Student: What are we starting from?

The target is an arsenate reductase from Flavobacteriaceae: MRKVYYLSSCDTCKRILNDLQLPTDFELQDIKKIPISETDLDFLKSKVGNYEVLCNKRSQLYKSRNLKAQNLTENEYKQLILEHYTFLARPVIVVDEQVFVGNATKTIQVVKQYLGNV

The binder is a nanobody: QVQLVESGGGLVQAGGSLRLSCAASGRTSSINAMGWFRQAPGKEREFVAAILWDEGVTYYADSVKGRFTISRDNAKNTVYLQMNSLKPEDTAVYYCAASDESRLRVNRPEDYNYWGQGTQVTVSS

Computed backbone of the complex, before any changes:
């Protein structure tokens, strides 16, 4: 599977997509228009190990609900991400069996190397 | 419904340039992407270029990278294809396409819901 979950209103996502120049066979999903499904989220979790890694802890809802102080369980992270699209870390880039999460420069550089080797 | 009207096609010598335009009208707020496909006689319609409508991110077929540039004028709901360094192999009918799909593979014609009538581009040697 070759797919990217991104947010169309996120300037950082736009810049990363432009920088990566992803192959044209990637499926592009704007999570504001189609939020991630439970099935897709469970697939991502199976590859990255836990739901917490997939959670955007910098969202305004995360801050306003004081979630940092609450020691959330894995199921609570899952339910947050399914509740509102802003709780999903972005972009999430799927290249076959590999899943890359977030906007860190190191992560995006690894994606570039991975796509160049395939 | 969305209507697409292409313009700017014509005859040009190899090495020359053309600029295609595609004006979108109707319920354009549902458009997620627009692109260009082309079809030479006896061949399948092939992907040329696409732009994500709100994001402005562009995609190109390998055969046109570095020579063609897709751009958008949001105020006019118009997409352009600047074609430079044209080759006889670029001769085709060029179709503008638009997608309202929330999941999209930019190179797949089946992911585009709206199509123009096409404009002929002929590149002479």

Tutor: All the structures and binding effects here are computed, not measured. Numbering runs sequentially along each chain, rather than by an antibody scheme.

The binder's CDR3 lies along a target strand, with Leu104 making a backbone hydrogen bond to target Leu28. CDR2 meets the target's Tyr6, Ser8 and Leu28, plus a helix carrying Lys14, Leu17 and Asn18. Asn32 in CDR1 reaches target Lys33, while framework Phe47 rests on target Thr24.

Student: The first round changes the binder's Asp54 to Glu and Glu55 to Gly, both in CDR2. What happens?

Tutor: Asp54 only grazes target Lys14 and Lys33. Glu55 hydrogen-bonds to target Tyr6 and lies against Tyr6, Ser8 and Lys14, close to the like-charged Asp30. The pair is predicted to be neutral, so the starting design remains the current lead. Glu54 bonds to target Ser8, Gly55 makes little contact, and nearby binder residues pick up new contacts. These gains and relief from repulsion may offset the lost side chain.

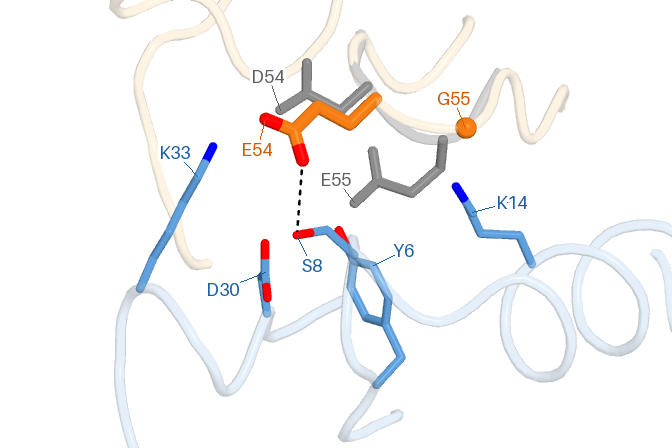
Asp54 to Glu and Glu55 to Gly near target Tyr6, Ser8, Lys14, Asp30 and Lys33, with old side chains gray, new ones orange and target residues blue. In every panel, a dashed line is a polar contact in that particular model; the discussion ignores those that don't recur across predictions.

Student: And Glu55 to Leu on its own?

Tutor: This replaces the same acid, with its bond to target Tyr6 and its proximity to Asp30. Predicted binding is stronger, and Leu55 is carried forward. It still fits against target Tyr6, Ser8 and Lys14, and binder Asp54 now meets Ser8. Leucine probably keeps the useful packing without the unfavorable charge.

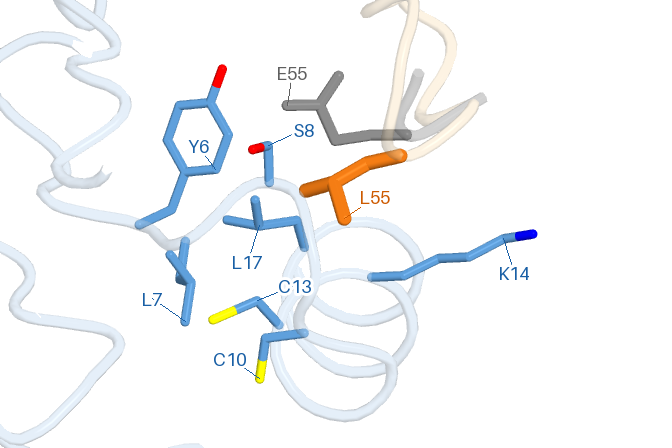
Glu55 to Leu among target Tyr6, Ser8, Cys13 and Lys14.

Student: What about Tyr59 to Ser with Asn107 to Thr?

Tutor: Tyr59 in CDR2 rests on target Thr24 and Leu28, while Asn107 in CDR3 touches and hydrogen-bonds to Thr24. Predicted binding is far weaker, and the pair is dropped. The model cannot place this variant reliably. Losing the aromatic ring could matter, but either substitution might be responsible.

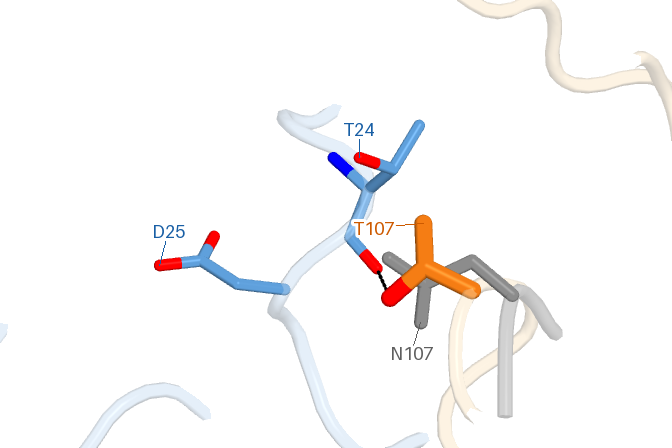
Asn107 to Thr beside target Thr24 and Asp25.

Student: How do Ile31 to Val and Asp54 to Glu fare together?

Tutor: Ile31 in CDR1 has no consistent target contact, and Asp54 touches target Ser8. The pair is predicted to be neutral and is not kept. Val31 also stays clear of the target. Glu54 adds a hydrogen bond to Ser8, while binder Arg105 loses contact with target Phe26, so small changes may cancel.

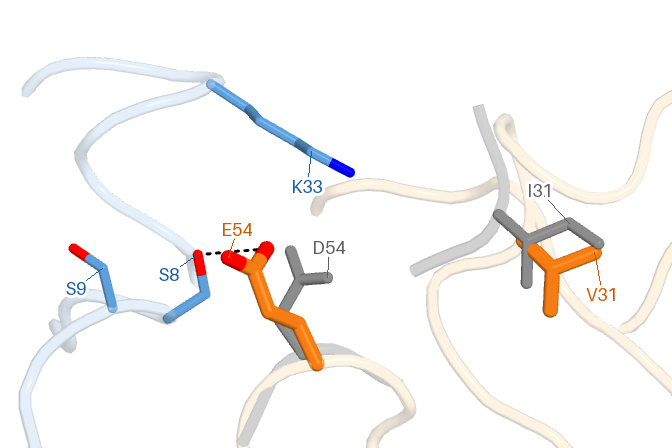
Ile31 to Val and Asp54 to Glu, with target Ser8, Ser9 and Lys33.

Student: What does Ser102 to Gly do in CDR3?

Tutor: Ser102 touches target Ile34 and forms a backbone-to-backbone hydrogen bond with Asp30. The substitution is predicted to strengthen binding and joins the current lead. Gly102 keeps that bond, and the backbones of binder Ser30 and Asp100 now bond to target Lys33. Packing against target Ile34, Gln29 and Phe26 is reduced. Glycine's small size and flexibility may let the loops settle around Lys33.

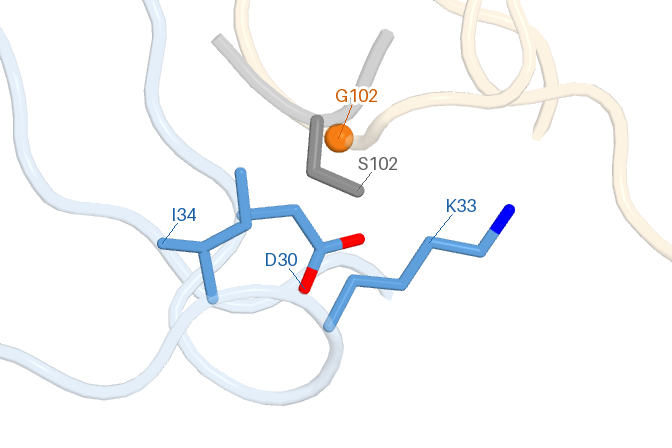
Ser102 to Gly near target Asp30, Lys33 and Ile34.

Student: Suppose Leu55 goes to Trp?

Tutor: Leu55 now nestles against target Tyr6, Ser8, Cys13 and Lys14. The substitution is predicted to be strongly deleterious, so leucine stays. Trp55 additionally reaches target Leu7 and Leu17 and bonds to the Ser8 backbone. However, binder Asp54 loses target Ser8, and binder Arg105 loses target Asp25. The bulky ring may lever the binder out of position, despite touching more itself.

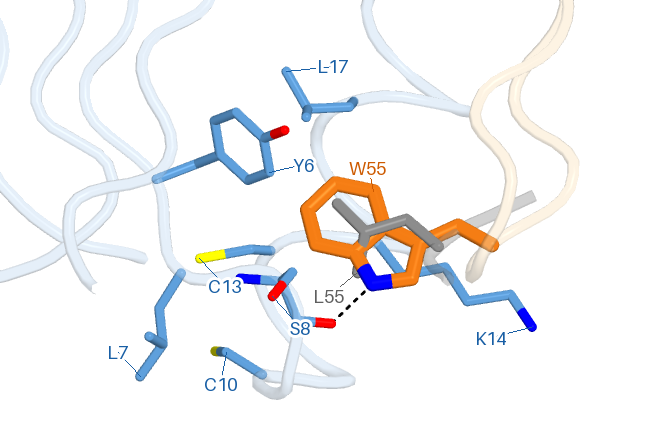
Leu55 to Trp among target Tyr6, Leu7, Ser8, Cys13, Lys14 and Leu17.

Student: What about Asp54 to Glu alone?

Tutor: Asp54 sits against target Ser8. Predicted binding is essentially unchanged, and Asp54 stays. Glu54 makes the same contact, suggesting that either length of acid fits.

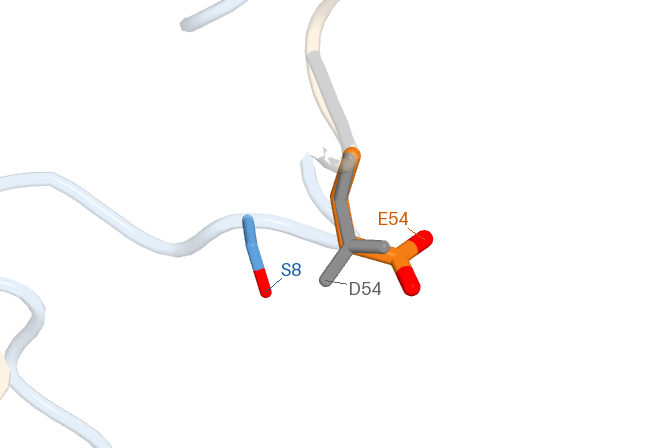
Asp54 to Glu beside target Ser8.

Student: And Leu104 to Ile?

Tutor: Leu104 in CDR3 pairs through its backbone with target Leu28. This is predicted to be neutral, leaving the current lead as it is. Ile104 keeps the bond and adds packing on Leu28. The backbone pairing, available to both isomers, probably matters more than that addition.

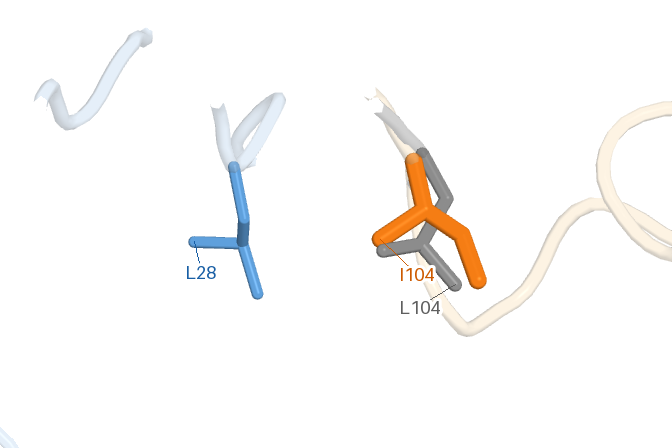
Leu104 to Ile beside target Leu28.

Student: What if Leu104 goes to Tyr, along with Asp100 to Thr?

Tutor: Both CDR3 residues bind through their backbones, Leu104 to target Leu28 and Asp100 to target Lys33. The pair is predicted to be beneficial, and both enter the current lead. The backbone bonds survive, while Tyr104 lies against target Tyr6 and Leu28 and hydrogen-bonds to Tyr6.

Elsewhere, binder Asn32 gains packing on target Asp30 but loses its bond to Lys33. The binder's Leu55 backbone bonds to target Asn18, and binder Tyr59 leaves target Leu28. Tyrosine's reach and hydroxyl offer a plausible explanation, but its effect cannot be separated from that of Thr100.

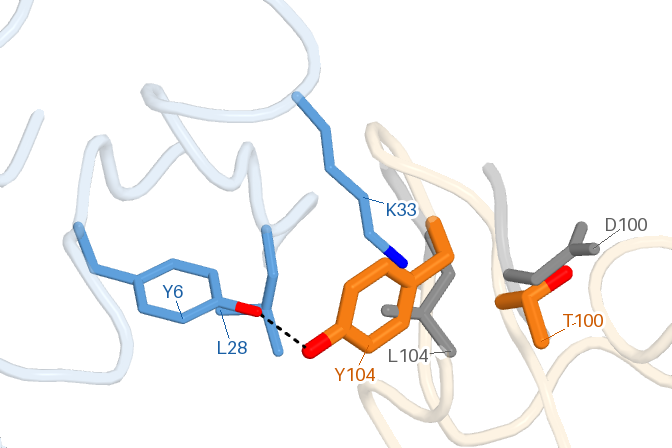
Asp100 to Thr and Leu104 to Tyr, with target Tyr6, Leu28 and Lys33.

Student: How about Leu52 to Phe in CDR2?

Tutor: Leu52 leans on target Leu28. The substitution is predicted to weaken binding and is set aside. Phe52 still touches Leu28, but binder Leu55 loses its bond to target Asn18, and binder Arg103 its salt bridge to target Glu27. Binder Asn32 shifts from target Asp30 toward Tyr6 and Lys33. The larger ring may crowd the middle of the interface.

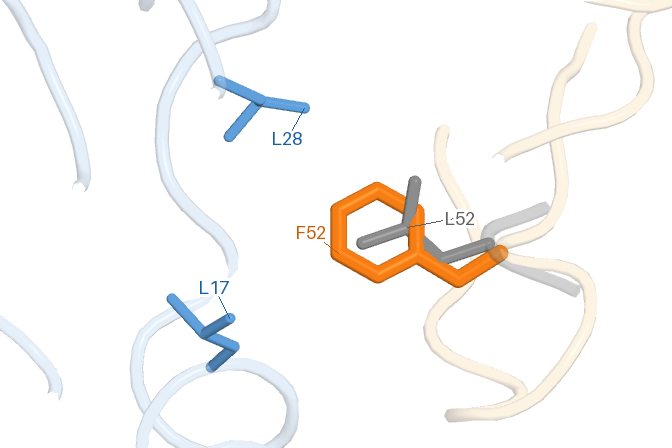
Leu52 to Phe near target Leu17 and Leu28.

Student: What follows from Asn107 to Phe?

Tutor: Asn107 has its hydrogen bond and packing with target Thr24. Predicted binding hardly moves, so Asn107 remains. Phe107 gives up the bond but covers target Thr24 and Asp25, and binder Arg105 gains a salt bridge to target Glu27. These may compensate, implying that the bond is replaceable.

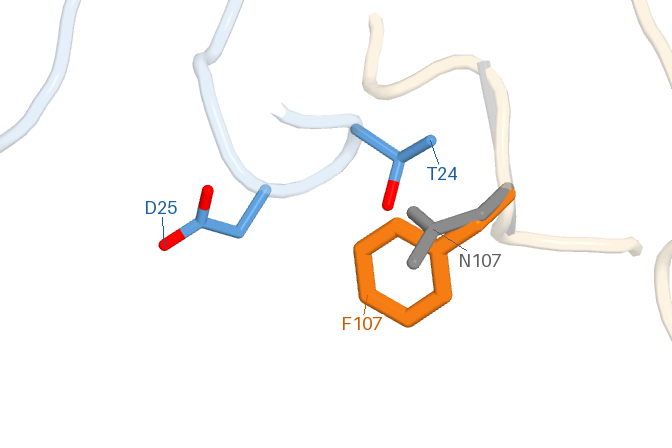
Asn107 to Phe beside target Thr24 and Asp25.

Student: And Asn107 to Pro?

Tutor: The same contacts with target Thr24 are at stake. Here predicted binding is weaker, and proline is not adopted. Pro107 touches Thr24 without bonding to it. Binder Phe47 loses Thr24, binder Arg103 loses its bridge to target Glu27, and binder Asn32 rearranges. Since phenylalanine does without the bond, proline's rigid backbone is the likelier problem.

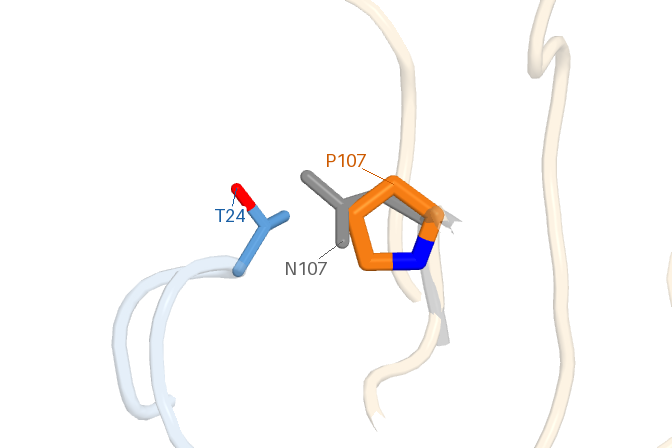
Asn107 to Pro beside target Thr24.

Student: What about Asp54 to Pro with Gly102 to Ala?

Tutor: Asp54 touches target Ser8, and Gly102 pairs with the backbone of target Asp30. Together they are predicted to be deleterious, and neither is kept. Both contacts persist, and Ala102 also meets target Lys33 and Ile34. Despite some gains elsewhere, binder Asn32 loses its hold on target Asp30, and binder Leu55 its bond to target Asn18. A stiffer CDR2 or the added methyl in CDR3 could be responsible.

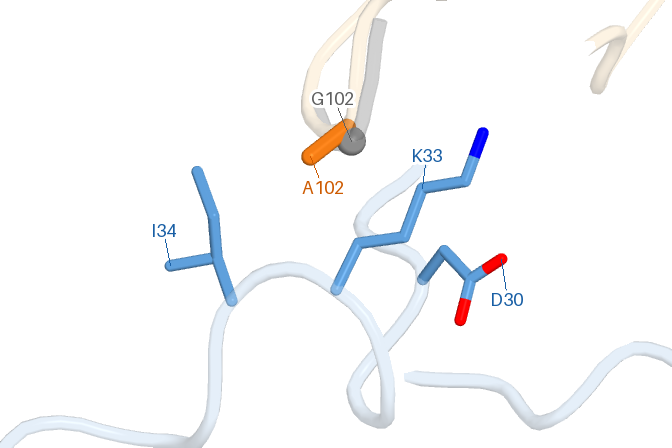
Gly102 to Ala near target Asp30, Lys33 and Ile34.

Student: What happens with Leu55 to Lys?

Tutor: Leu55 contacts target Tyr6, Ser8 and Lys14, and its backbone bonds to Asn18. Predicted binding is much weaker, so leucine stays again. No dependable binding arrangement emerges, which limits any explanation. A positive charge may be unwelcome beside target Lys14 and Arg15.

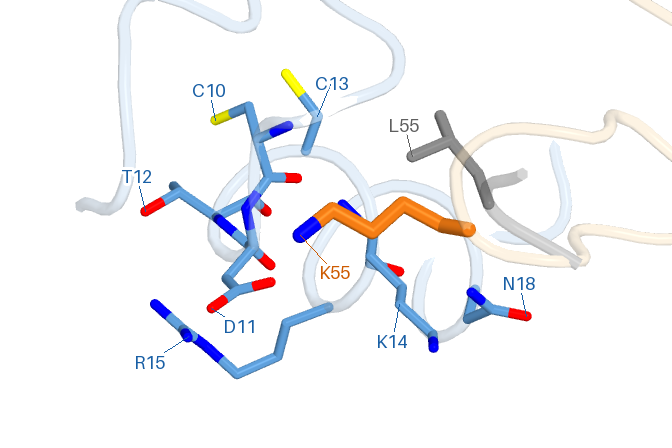
Leu55 to Lys, overlaid on the earlier design's pose, near target Cys13, Lys14, Arg15 and Asn18.

Student: And Thr58 to Ser?

Tutor: Thr58 in CDR2 just brushes target Gln21. The substitution is predicted to be neutral and is not retained. Ser58 is equally peripheral, so the missing methyl probably contributes little.

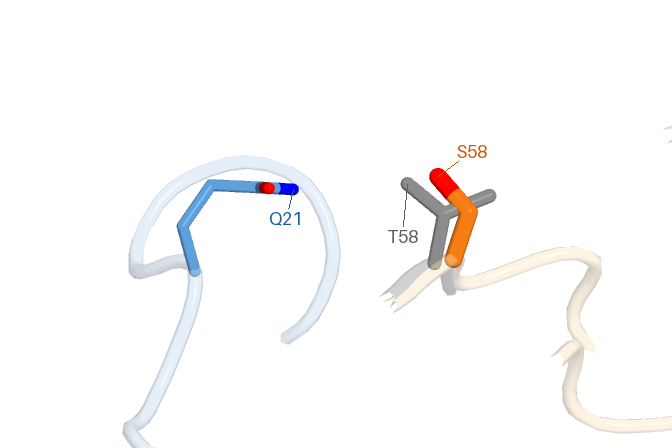
Thr58 to Ser near target Gln21.

Student: What does Gly56 to Ala do?

Tutor: Gly56 in CDR2 has only a glancing contact with target Asn18. Predicted binding stays about the same, and the current lead stands. Ala56 scarcely reaches Asn18 either, so its methyl appears to fit without helping.

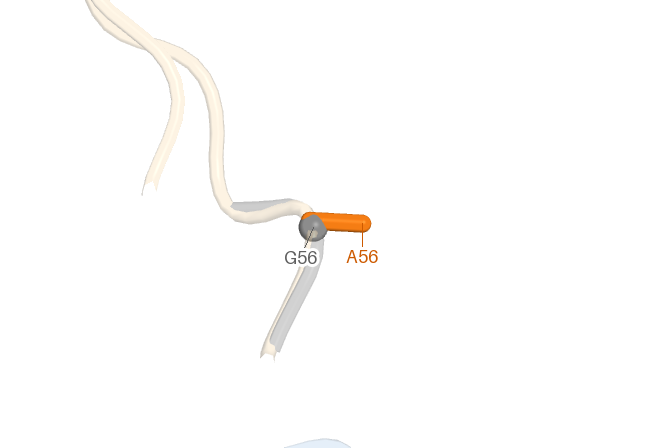
Gly56 to Ala, with no target residue close enough to be drawn.

Student: Which design comes out best overall?

Tutor: The one combining Glu55 to Leu, Asp100 to Thr, Ser102 to Gly and Leu104 to Tyr. Its interface is confidently modelled, and its predicted binding is far stronger than at the start.

Its sequence is: QVQLVESGGGLVQAGGSLRLSCAASGRTSSINAMGWFRQAPGKEREFVAAILWDLGVTYYADSVKGRFTISRDNAKNTVYLQMNSLKPEDTAVYYCAASTEGRYRVNRPEDYNYWGQGTQVTVSS

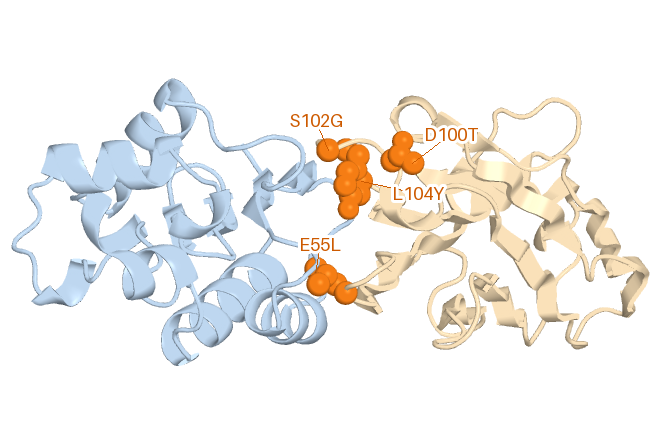
The final complex, with the target pale blue, the binder pale orange and side chains that differ from the start as orange spheres.

Student: So what does this target want from a binder?

Tutor: The predictions favor a CDR3 that pairs its backbone with target Leu28 and Asp30, with glycine at binder position 102. Tyr104, reaching target Tyr6, is favored together with Thr100. Binder Arg103 supplies a salt bridge to target Glu27, and binder Ser30 and Thr100 offer backbone bonds to target Lys33.

In CDR2, they favor medium-sized hydrophobic side chains: leucine at 55 against target Tyr6, Ser8 and Lys14, and leucine at 52 against target Leu28. Around target Thr24, binder position 107 accepts asparagine or phenylalanine, and Tyr59 is prudent to keep, though it is never changed alone. Conservative swaps at binder positions 31, 54, 56 and 58 make little predicted difference.

The predictions disfavor tryptophan or charge at 55, especially lysine, as well as phenylalanine at 52 and proline at 107. They also argue against pairing Ser59 with Thr107, or Pro54 with Ala102. Extra contacts from one side chain seem to help only when the rest of the interface stays well seated.